# Antibody Fv design against a Bacteroidales DUF3127 domain-containing protein

Target, a DUF3127 domain-containing protein from Bacteroidales: MEIKGKIIAVLPVRDGIGKTSGNEWKSREFVLETEESRPQSVCLQLMNANIDRYAVETGMTVHVKFDISARQWDNRWFNTLTAWEVTVIKDKEDVQS

Starting Fv, numbered sequentially along each chain: VH: QVQLQQSGADLVRPGASVKLSCTASGFTVANVFLHWVKQRPEQGLEWIGRILAKEGLIKYAPKFQDKATLTADTSSNTAYLQLSSLTSEDTAVYYCGRDSMFESWGQGTTLTVSS VL: DIVMTQSQKLMSTSVGDRVSITCKASQIVRRNVAWYQQKPGQSPKPLIYLASSRFTGVPDRFTGSGSGTDFTLTINNVQSDDLADYFCLQYYSKPSTFGAGTKLELK

The predicted pose of the binder on its target:
């Protein structure tokens, strides 16, 4: 799935241990405001190596490819949007090197 | 564990240039937005600019565009702040920081510009 | 440039008190405000991001509030270790800008 928008929030990296796998994981969440006539806020996460592969910063306009998955907890269902590609849409005031 | 280790204090003459370093551990410096700030007692903290070296994205505050040059070296995992044409106004403590909310700070480098 | 104004340069308090430090932005910055603690000879220590969220390891006696232009850092049950300078930062628009700081000292 794909989405485009402006990053309005970036959260600190958090970590943990997978309950099923026992493996360590890292996650960085970011919030994207869509470019529609009625903008929506969408929270996505970058996992593990993708945190280092794809930098995110408030004020960036980005194109994001992501997967949606759901998990059940306490008889409720929670969606998780996991980004696997983030492409920066050029900021006209940035200096290219 | 994320850490930013900055170069030691430096004493330089007016008109010279200096290159301050910020070495990352626990992450790849070229893959994050790395920010620089200047701190003086009377002027407080001033944002100099930031670099995302992997993408070649560099932004400077207007007052530092002709003073500062941001670079990074992937092989040493080190970011650099170069300051040119030094004057007494450049005497300050300089910090590097990880990301726009400065979730990690280097320990600071004291630069003294004196004849 | 967005100006971040901390109207109080110095605040006197006693251990156990509640202190509120304010920061006002000259333009709307949404919730993209952070707060830092700095002691002499040390680098700033992160306290709050996104106006109200604590960084990991920050005691919950530190709380942040506000959105838009008016922001507050509140320290409940002040401890002697909390005596420091406190700065706000807006990271909504570049250049990012800092408040001038508020020094917290004992009466």
């Amino acid at each position: 799935m794909e989405i485009k928008g402006k990053i309005i929030a970036v959260l600190p990296v958090r970590d943990g241990i997978g309950k099923t796998s026992g493996n360590e994981w890292k996650s960085r969440e970011f919030v994207l405001e869509t470019e529609e006539s009625r903008p929506q806020s969408v929270c996505l996460q970058l996992m593990n190596a993708n945190i280092d592969r794809y930098a995110v910063e408030t004020g960036m306009t980005v194109h994001v490819k992501f997967d949606i998955s759901a998990r059940q907890w306490d008889n409720r269902w929670f969606n998780t949007l996991t980004a696997w590609e983030v492409t920066v849409i050029k900021d006209k005031e940035d200096v290219q090197s | 564990q994320v850490q930013l280790q900055q170069s030691g204090a430096d004493l330089v003459r007016p008109g010279a240039s200096v290159k301050l370093s910020c070495t990352a551990s626990g992450f790849t410096v070229a893959n994050v937005f790395l920010h620089w700030v200047k701190q003086r007692p009377e002027q407080g903290l001033e944002w100099i600019g930031r670099i995302l070296a992997k993408e070649g994205l560099i932004k400077y505050a207007p007052k530092f565009q002709d003073k500062a040059t941001l670079t990074a070296d992937t092989s040493s995992n080190t970011a650099y702040l170069q300051l040119s044409s030094l004057t007494s106004e450049d005497t300050a403590v300089y910090y590097c920081g990880r990301d726009s909310m400065f979730e990690s700070w280097g320990q600071g480098t004291t630069l003294t510009v004196s004849s | 440039d967005i100006v971040m104004t901390q109207s109080q340069k110095l605040m006197s308090t006693s251990v156990g008190d509640r202190v509120s430090i304010t920061c006002k932005a000259s333009q709307i910055v949404r919730r993209n405000v952070a707060w830092y603690q700095q002691k002499p000879g040390q680098s700033p220590k992160p306290l709050i991001y996104l106006a109200s969220s604590r960084f990991t390891g920050v005691p919950d006696r530190f709380t942040g509030s506000g959105s838009g232009t008016d922001f507050t850092l509140t320290i409940n049950n002040v401890q002697s270790d909390d005596l420091a300078d406190y700065f706000c930062l807006q990271y909504y628009s570049k250049p990012s800008t800092f408040g001038a700081g508020t020094k917290l000292e004992l009466k």

All structures and outcomes here were computed, and none was checked by experiment.

## CDR-H2 and the light-chain loops

The first mutant, heavy-chain L57V, was predicted to bind more weakly, so the starting Fv remained the working design. In CDR-H2, Leu57 had rested against target Val88 and Asp94, whereas valine reached only Asp94. Nearby, heavy-chain Lys59 lost its salt bridge to target Asp91 and its contact with Glu93. The shorter side chain probably could not span this patch.

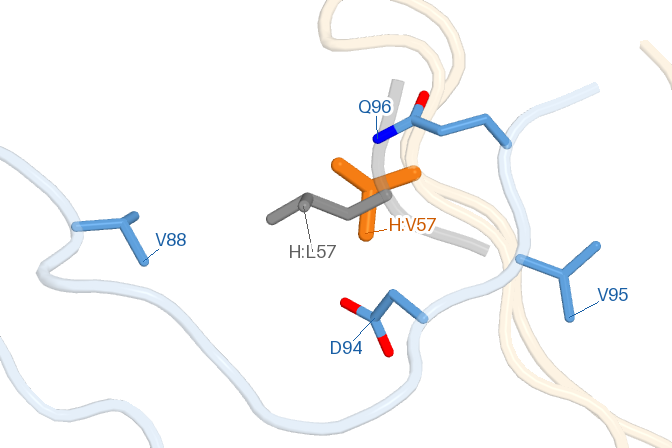
Heavy-chain L57V near target Val88 and Asp94, with the old side chain in gray, the new one in orange and target residues in blue. These views use one predicted model apiece and draw its polar contacts as dashes; the description keeps to bonds found in a majority of the models.

Light-chain Y91T and Y92W together increased predicted affinity and entered the working design. In CDR-L3, Tyr92 had made no lasting contact, but tryptophan lay against target Ile8 and Thr58. Position 91 only grazed Thr58 with either side chain. The broad indole ring covering nonpolar surface was the likelier source of the gain, although neither change was tested alone.

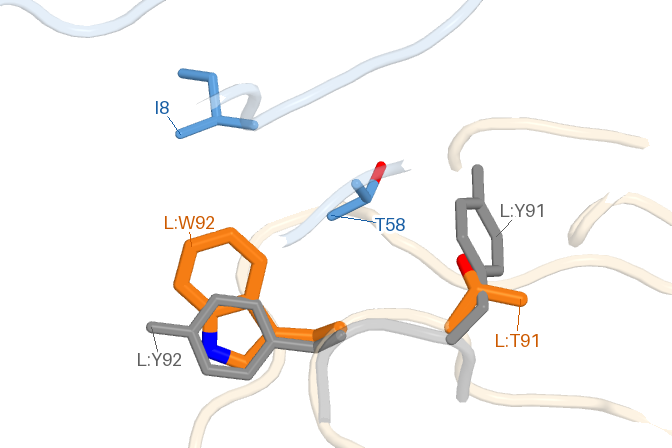
Light-chain Y91T and Y92W with target Ile8 and Thr58.

With heavy-chain R50K and E103D, the modelled interaction got weaker, and the pair was dropped. Arg50 in CDR-H2 had formed salt bridges to target Glu57 and Asp94, and lysine kept only the Glu57 link. Heavy-chain Ile58 also lost its backbone hydrogen bond to target Val95, while Asp103 in CDR-H3 preserved the pairing with target Arg28. This suggested that arginine's wide guanidinium group joined the acids better than lysine could, though E103D may have contributed.

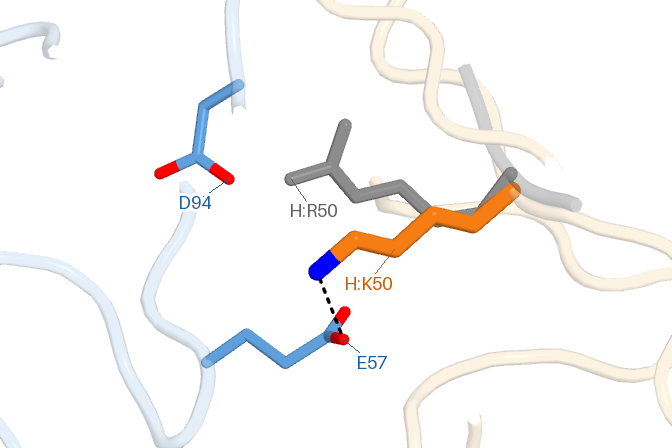
Heavy-chain R50K with target Glu57 and Asp94.

Light-chain F55L was predicted to be tolerated, with little net effect, and was not adopted. Phe55 in CDR-L2 had leaned on target Pro12, and leucine made no stable contact. Heavy-chain Glu103 came to rest against that proline, which may have compensated for the missing ring.

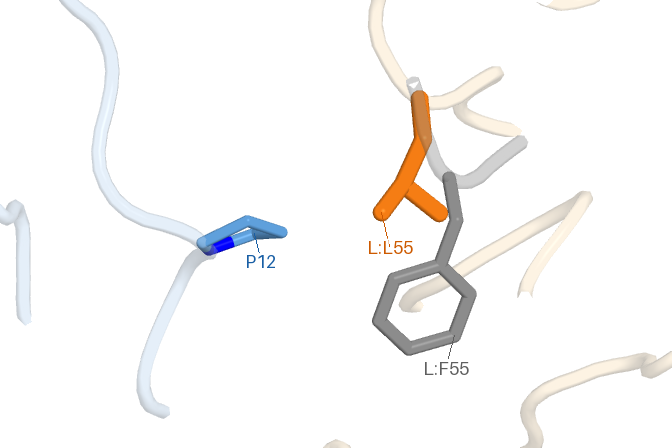
Light-chain F55L with target Pro12.

The mutant combining heavy-chain L57T and light-chain K94E was predicted to bind far more weakly and was discarded. Lys94 in CDR-L3 had formed a salt bridge with target Glu57. Glutamate put a negative charge beside that acid and paired with target Lys92 instead. The binding pose moved, heavy-chain position 57 traded target Asp94 for Asp91, and heavy-chain Arg50 lost its bridges to target Glu57 and Asp94. Repulsion at Glu57 plausibly drove the disruption, but the threonine's share could not be separated.

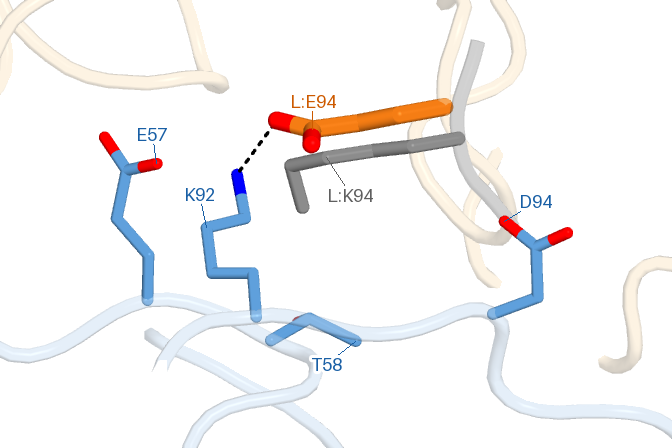
Light-chain K94E with target Glu57, Thr58, Lys92 and Asp94.

## The base of CDR-H3

Heavy-chain R98Y was predicted to be advantageous and was carried forward. Arg98 had sat close to target Arg28, placing like charges together. Tyrosine made no persistent target contact, so the benefit probably came from relieving that repulsion. The gain appeared even though heavy-chain Glu103 lost its salt bridge to Arg28.

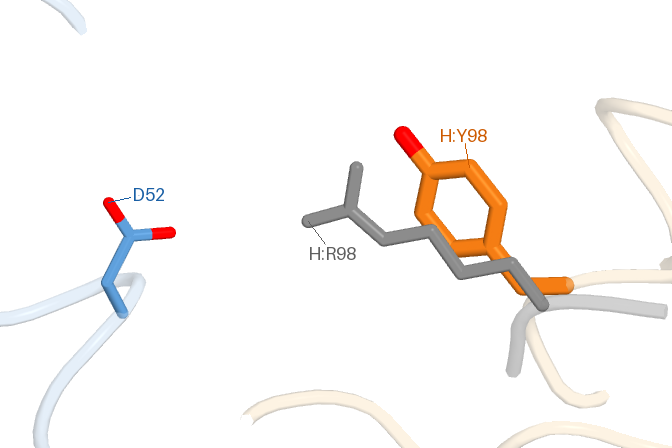
Heavy-chain R98Y with target Asp52.

## CDR-H1, CDR-H2 and their light-chain neighbours

Predicted affinity decreased sharply with heavy-chain R50Q and light-chain N32L, and neither was kept. Arg50 had bridged target Glu57 and Asp94, and Asn32 in CDR-L1 had hydrogen-bonded to the backbone of target Ile8. The mutant could not be placed reliably on the target, so its contacts were unknown. Glutamine lacks the charge and leucine the hydrogen-bonding side chain, so either could have been responsible.

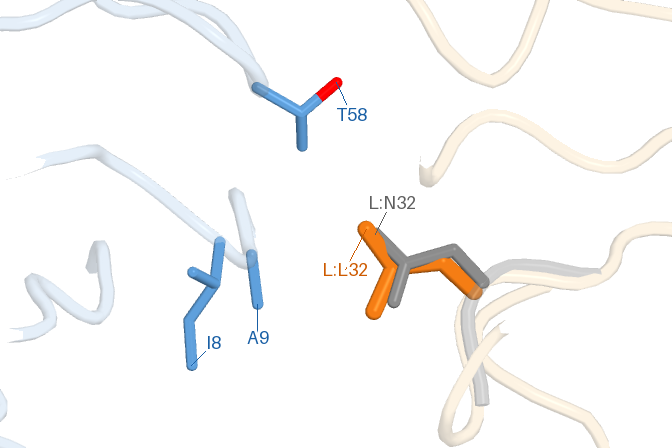
Light-chain N32L with target Ile8, Ala9 and Thr58.

Heavy-chain L57M with light-chain S96L made the modelled interaction stronger, and both joined the working design. Leu57 had by then been touching only target Asp94, while methionine extended across Val88, Lys90 and Asp94. Heavy-chain Glu55 also gained a backbone hydrogen bond to target Lys90. A long, flexible side chain seemed to suit this patch, consistent with the poorer predictions for the valine and threonine mutants. Light-chain position 96 had no regular target contact before or after, although an indirect contribution remained possible.

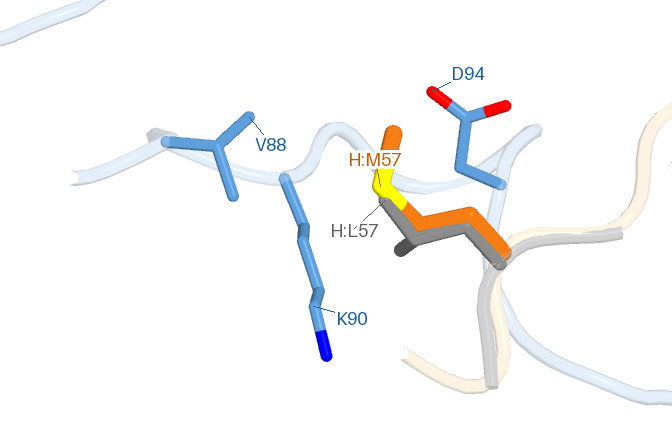
Heavy-chain L57M with target Val88, Lys90 and Asp94.

Heavy-chain N31G and light-chain R31I left predicted affinity about level, and the working design stayed as it was. Asn31 in CDR-H1 had rested on target Asp52, whereas glycine merely brushed Asp52 and Ala55. Neither arginine nor isoleucine at light-chain position 31 engaged the target consistently. Both positions appeared peripheral.

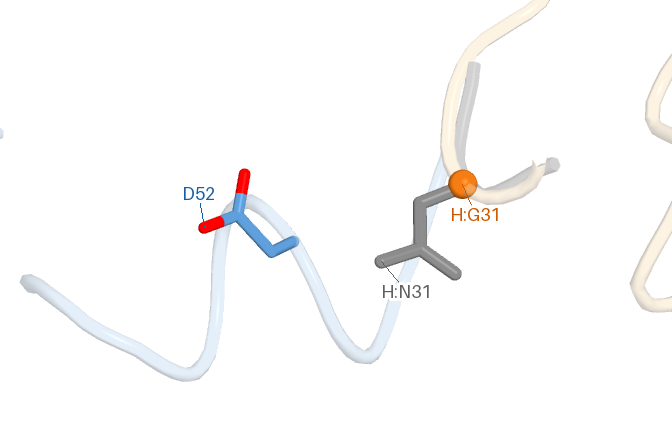
Heavy-chain N31G with target Asp52.

Heavy-chain R50L plus L52Q was predicted to be severely damaging and was set aside. Leu50 still touched target Glu57 but could not replace arginine's salt bridges to Glu57 and Asp94. Gln52 lay against target Ala55, as leucine had, and heavy-chain Lys54 lost its hydrogen bond to the backbone of target Asp52. Depriving the acids of their positive partner was the likeliest cause, although a polar amide beside Ala55 may have added to the cost.

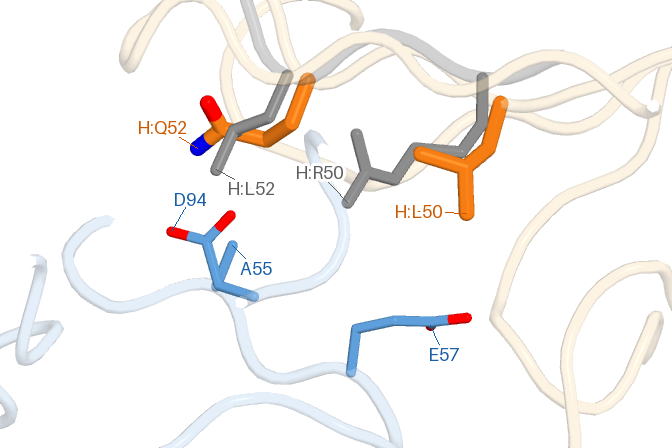
Heavy-chain R50L and L52Q with target Ala55, Glu57 and Asp94.

The heavy-chain F33T and I58F mutant was predicted to bind more weakly and was not retained. Phe33 in CDR-H1 had covered target Ala55, Val56, Glu57 and Met60, and the small threonine met only Glu57. Phe58 kept isoleucine's backbone-to-backbone hydrogen bond with target Asp94 and added contact with Gln96. The loss of aromatic packing probably outweighed that addition.

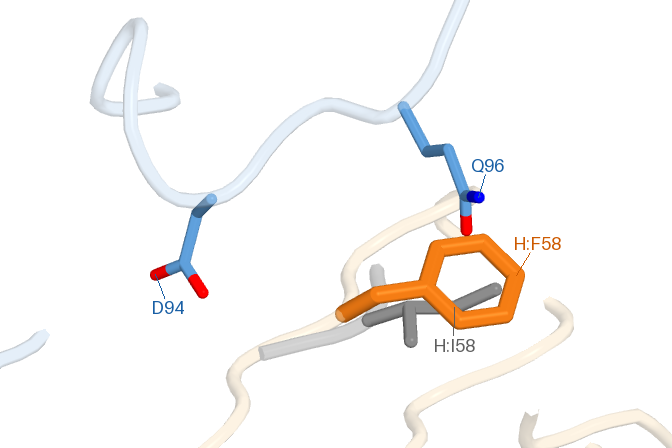
Heavy-chain I58F with target Asp94 and Gln96.

## CDR-H3 with CDR-L2 and CDR-L3

When heavy-chain M101I was combined with light-chain L50I, predicted affinity decreased, and the working design was unchanged. Met101 had stretched along target Val10, Leu11 and Pro12, but isoleucine held only Pro12. Light-chain Leu50 had sat on target Ala9 and Leu11, while its replacement just skimmed Ala9 and Val10. Both changes kept hydrophobic character, so shape was the probable issue, with beta-branched side chains fitting this strand less well.

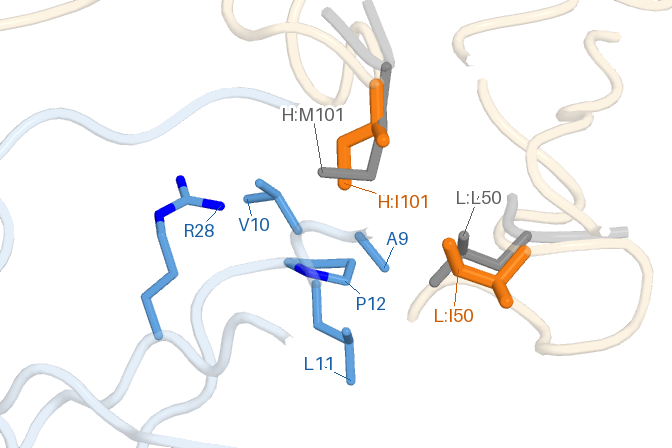
Heavy-chain M101I and light-chain L50I with target Ala9, Val10, Leu11 and Pro12.

Heavy-chain D99W and light-chain T91H weakened the modelled interaction and were left out. Asp99 had formed a salt bridge with target Arg28, which tryptophan exchanged for packing against Arg28 and Ala55. Light-chain His91, like threonine, scarcely reached target Thr58. Added bulk seemed a poor substitute for the charge pair, though the histidine's effect was not isolated.

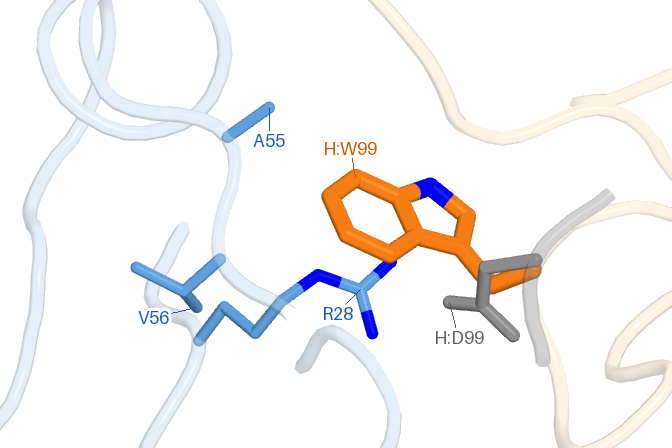
Heavy-chain D99W with target Arg28, Ala55 and Val56.

## The CDR-H2 turn and CDR-H1

Heavy-chain E55Q and G56S were predicted to be tolerated, with no clear gain, and were not taken up. Glu55 had held target Lys90 through a salt bridge and a backbone hydrogen bond, whereas glutamine made only glancing contact with Val88. Position 56 stayed loosely near target Gln96. The Lys90 pairing therefore appeared dispensable.

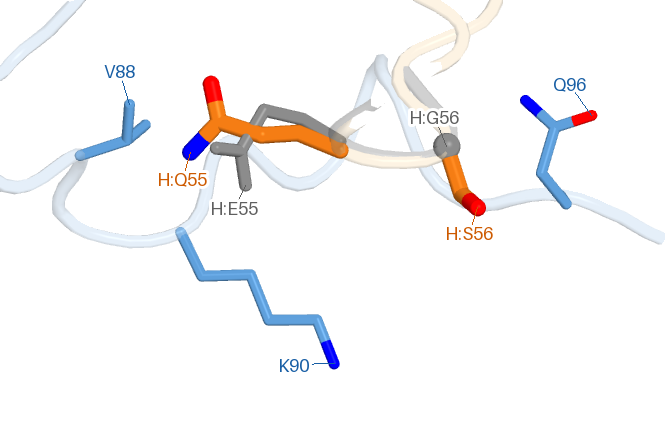
Heavy-chain E55Q and G56S with target Val88, Lys90 and Gln96.

With heavy-chain F33W and I58L, the modelled interaction got much weaker, and the pair was rejected. Tryptophan kept phenylalanine's contacts with target Glu57 and Met60 but lost Ala55 and Val56. Leu58 preserved the backbone hydrogen bond to target Asp94 and touched Gln96. Elsewhere, heavy-chain Asn31 left target Asp52 and light-chain Trp92 left target Thr58. The larger ring may have fitted poorly, although the contacts did not fully explain the size of the drop.

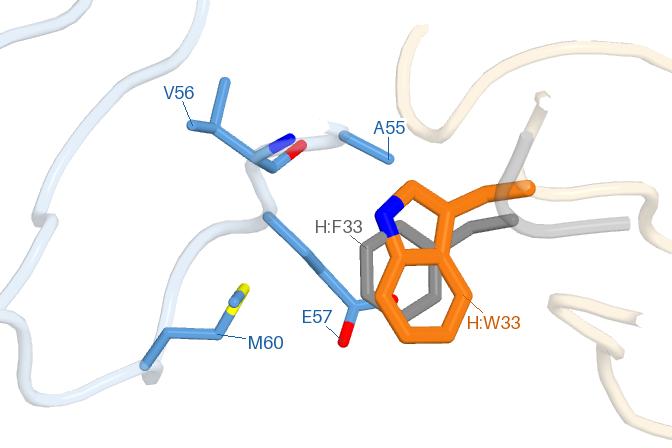
Heavy-chain F33W with target Ala55, Val56, Glu57 and Met60.

## The whole interface

The best design carried heavy-chain L57M and R98Y with light-chain Y91T, Y92W and S96L. It was predicted to bind far more tightly than the starting Fv, and its interface was modelled with confidence.

Final sequence: VH: QVQLQQSGADLVRPGASVKLSCTASGFTVANVFLHWVKQRPEQGLEWIGRILAKEGMIKYAPKFQDKATLTADTSSNTAYLQLSSLTSEDTAVYYCGYDSMFESWGQGTTLTVSS VL: DIVMTQSQKLMSTSVGDRVSITCKASQIVRRNVAWYQQKPGQSPKPLIYLASSRFTGVPDRFTGSGSGTDFTLTINNVQSDDLADYFCLQTWSKPLTFGAGTKLELK

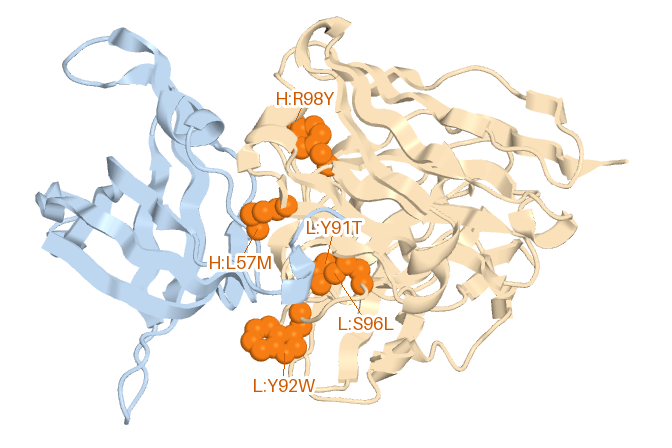
The final complex, with the target in pale blue, the binder in pale orange and side chains that differ from the start as orange spheres.

The predictions favored matched charges: heavy-chain Arg50 between target Glu57 and Asp94, light-chain Lys94 beside Glu57, and heavy-chain Asp99 against target Arg28, with an uncharged residue at heavy-chain position 98.

They also favored hydrophobic side chains of particular shapes. These were heavy-chain Phe33 over target Ala55, Val56 and Met60, heavy-chain Met57 reaching target Val88 and Lys90, and light-chain Trp92 on target Ile8 and Thr58. Heavy-chain Met101 and light-chain Leu50 covered the target stretch from Ala9 to Pro12. Most of these preferences were inferred from paired changes. Heavy-chain positions 31, 55 and 56 and light-chain positions 31 and 55 accepted the replacements tried.

The predictions argued against replacing heavy-chain Arg50, even with lysine, and against placing like charges near target Glu57 or Arg28. They also disfavored a smaller or larger residue in place of heavy-chain Phe33, and beta-branched side chains at heavy-chain positions 57 and 101 or light-chain position 50.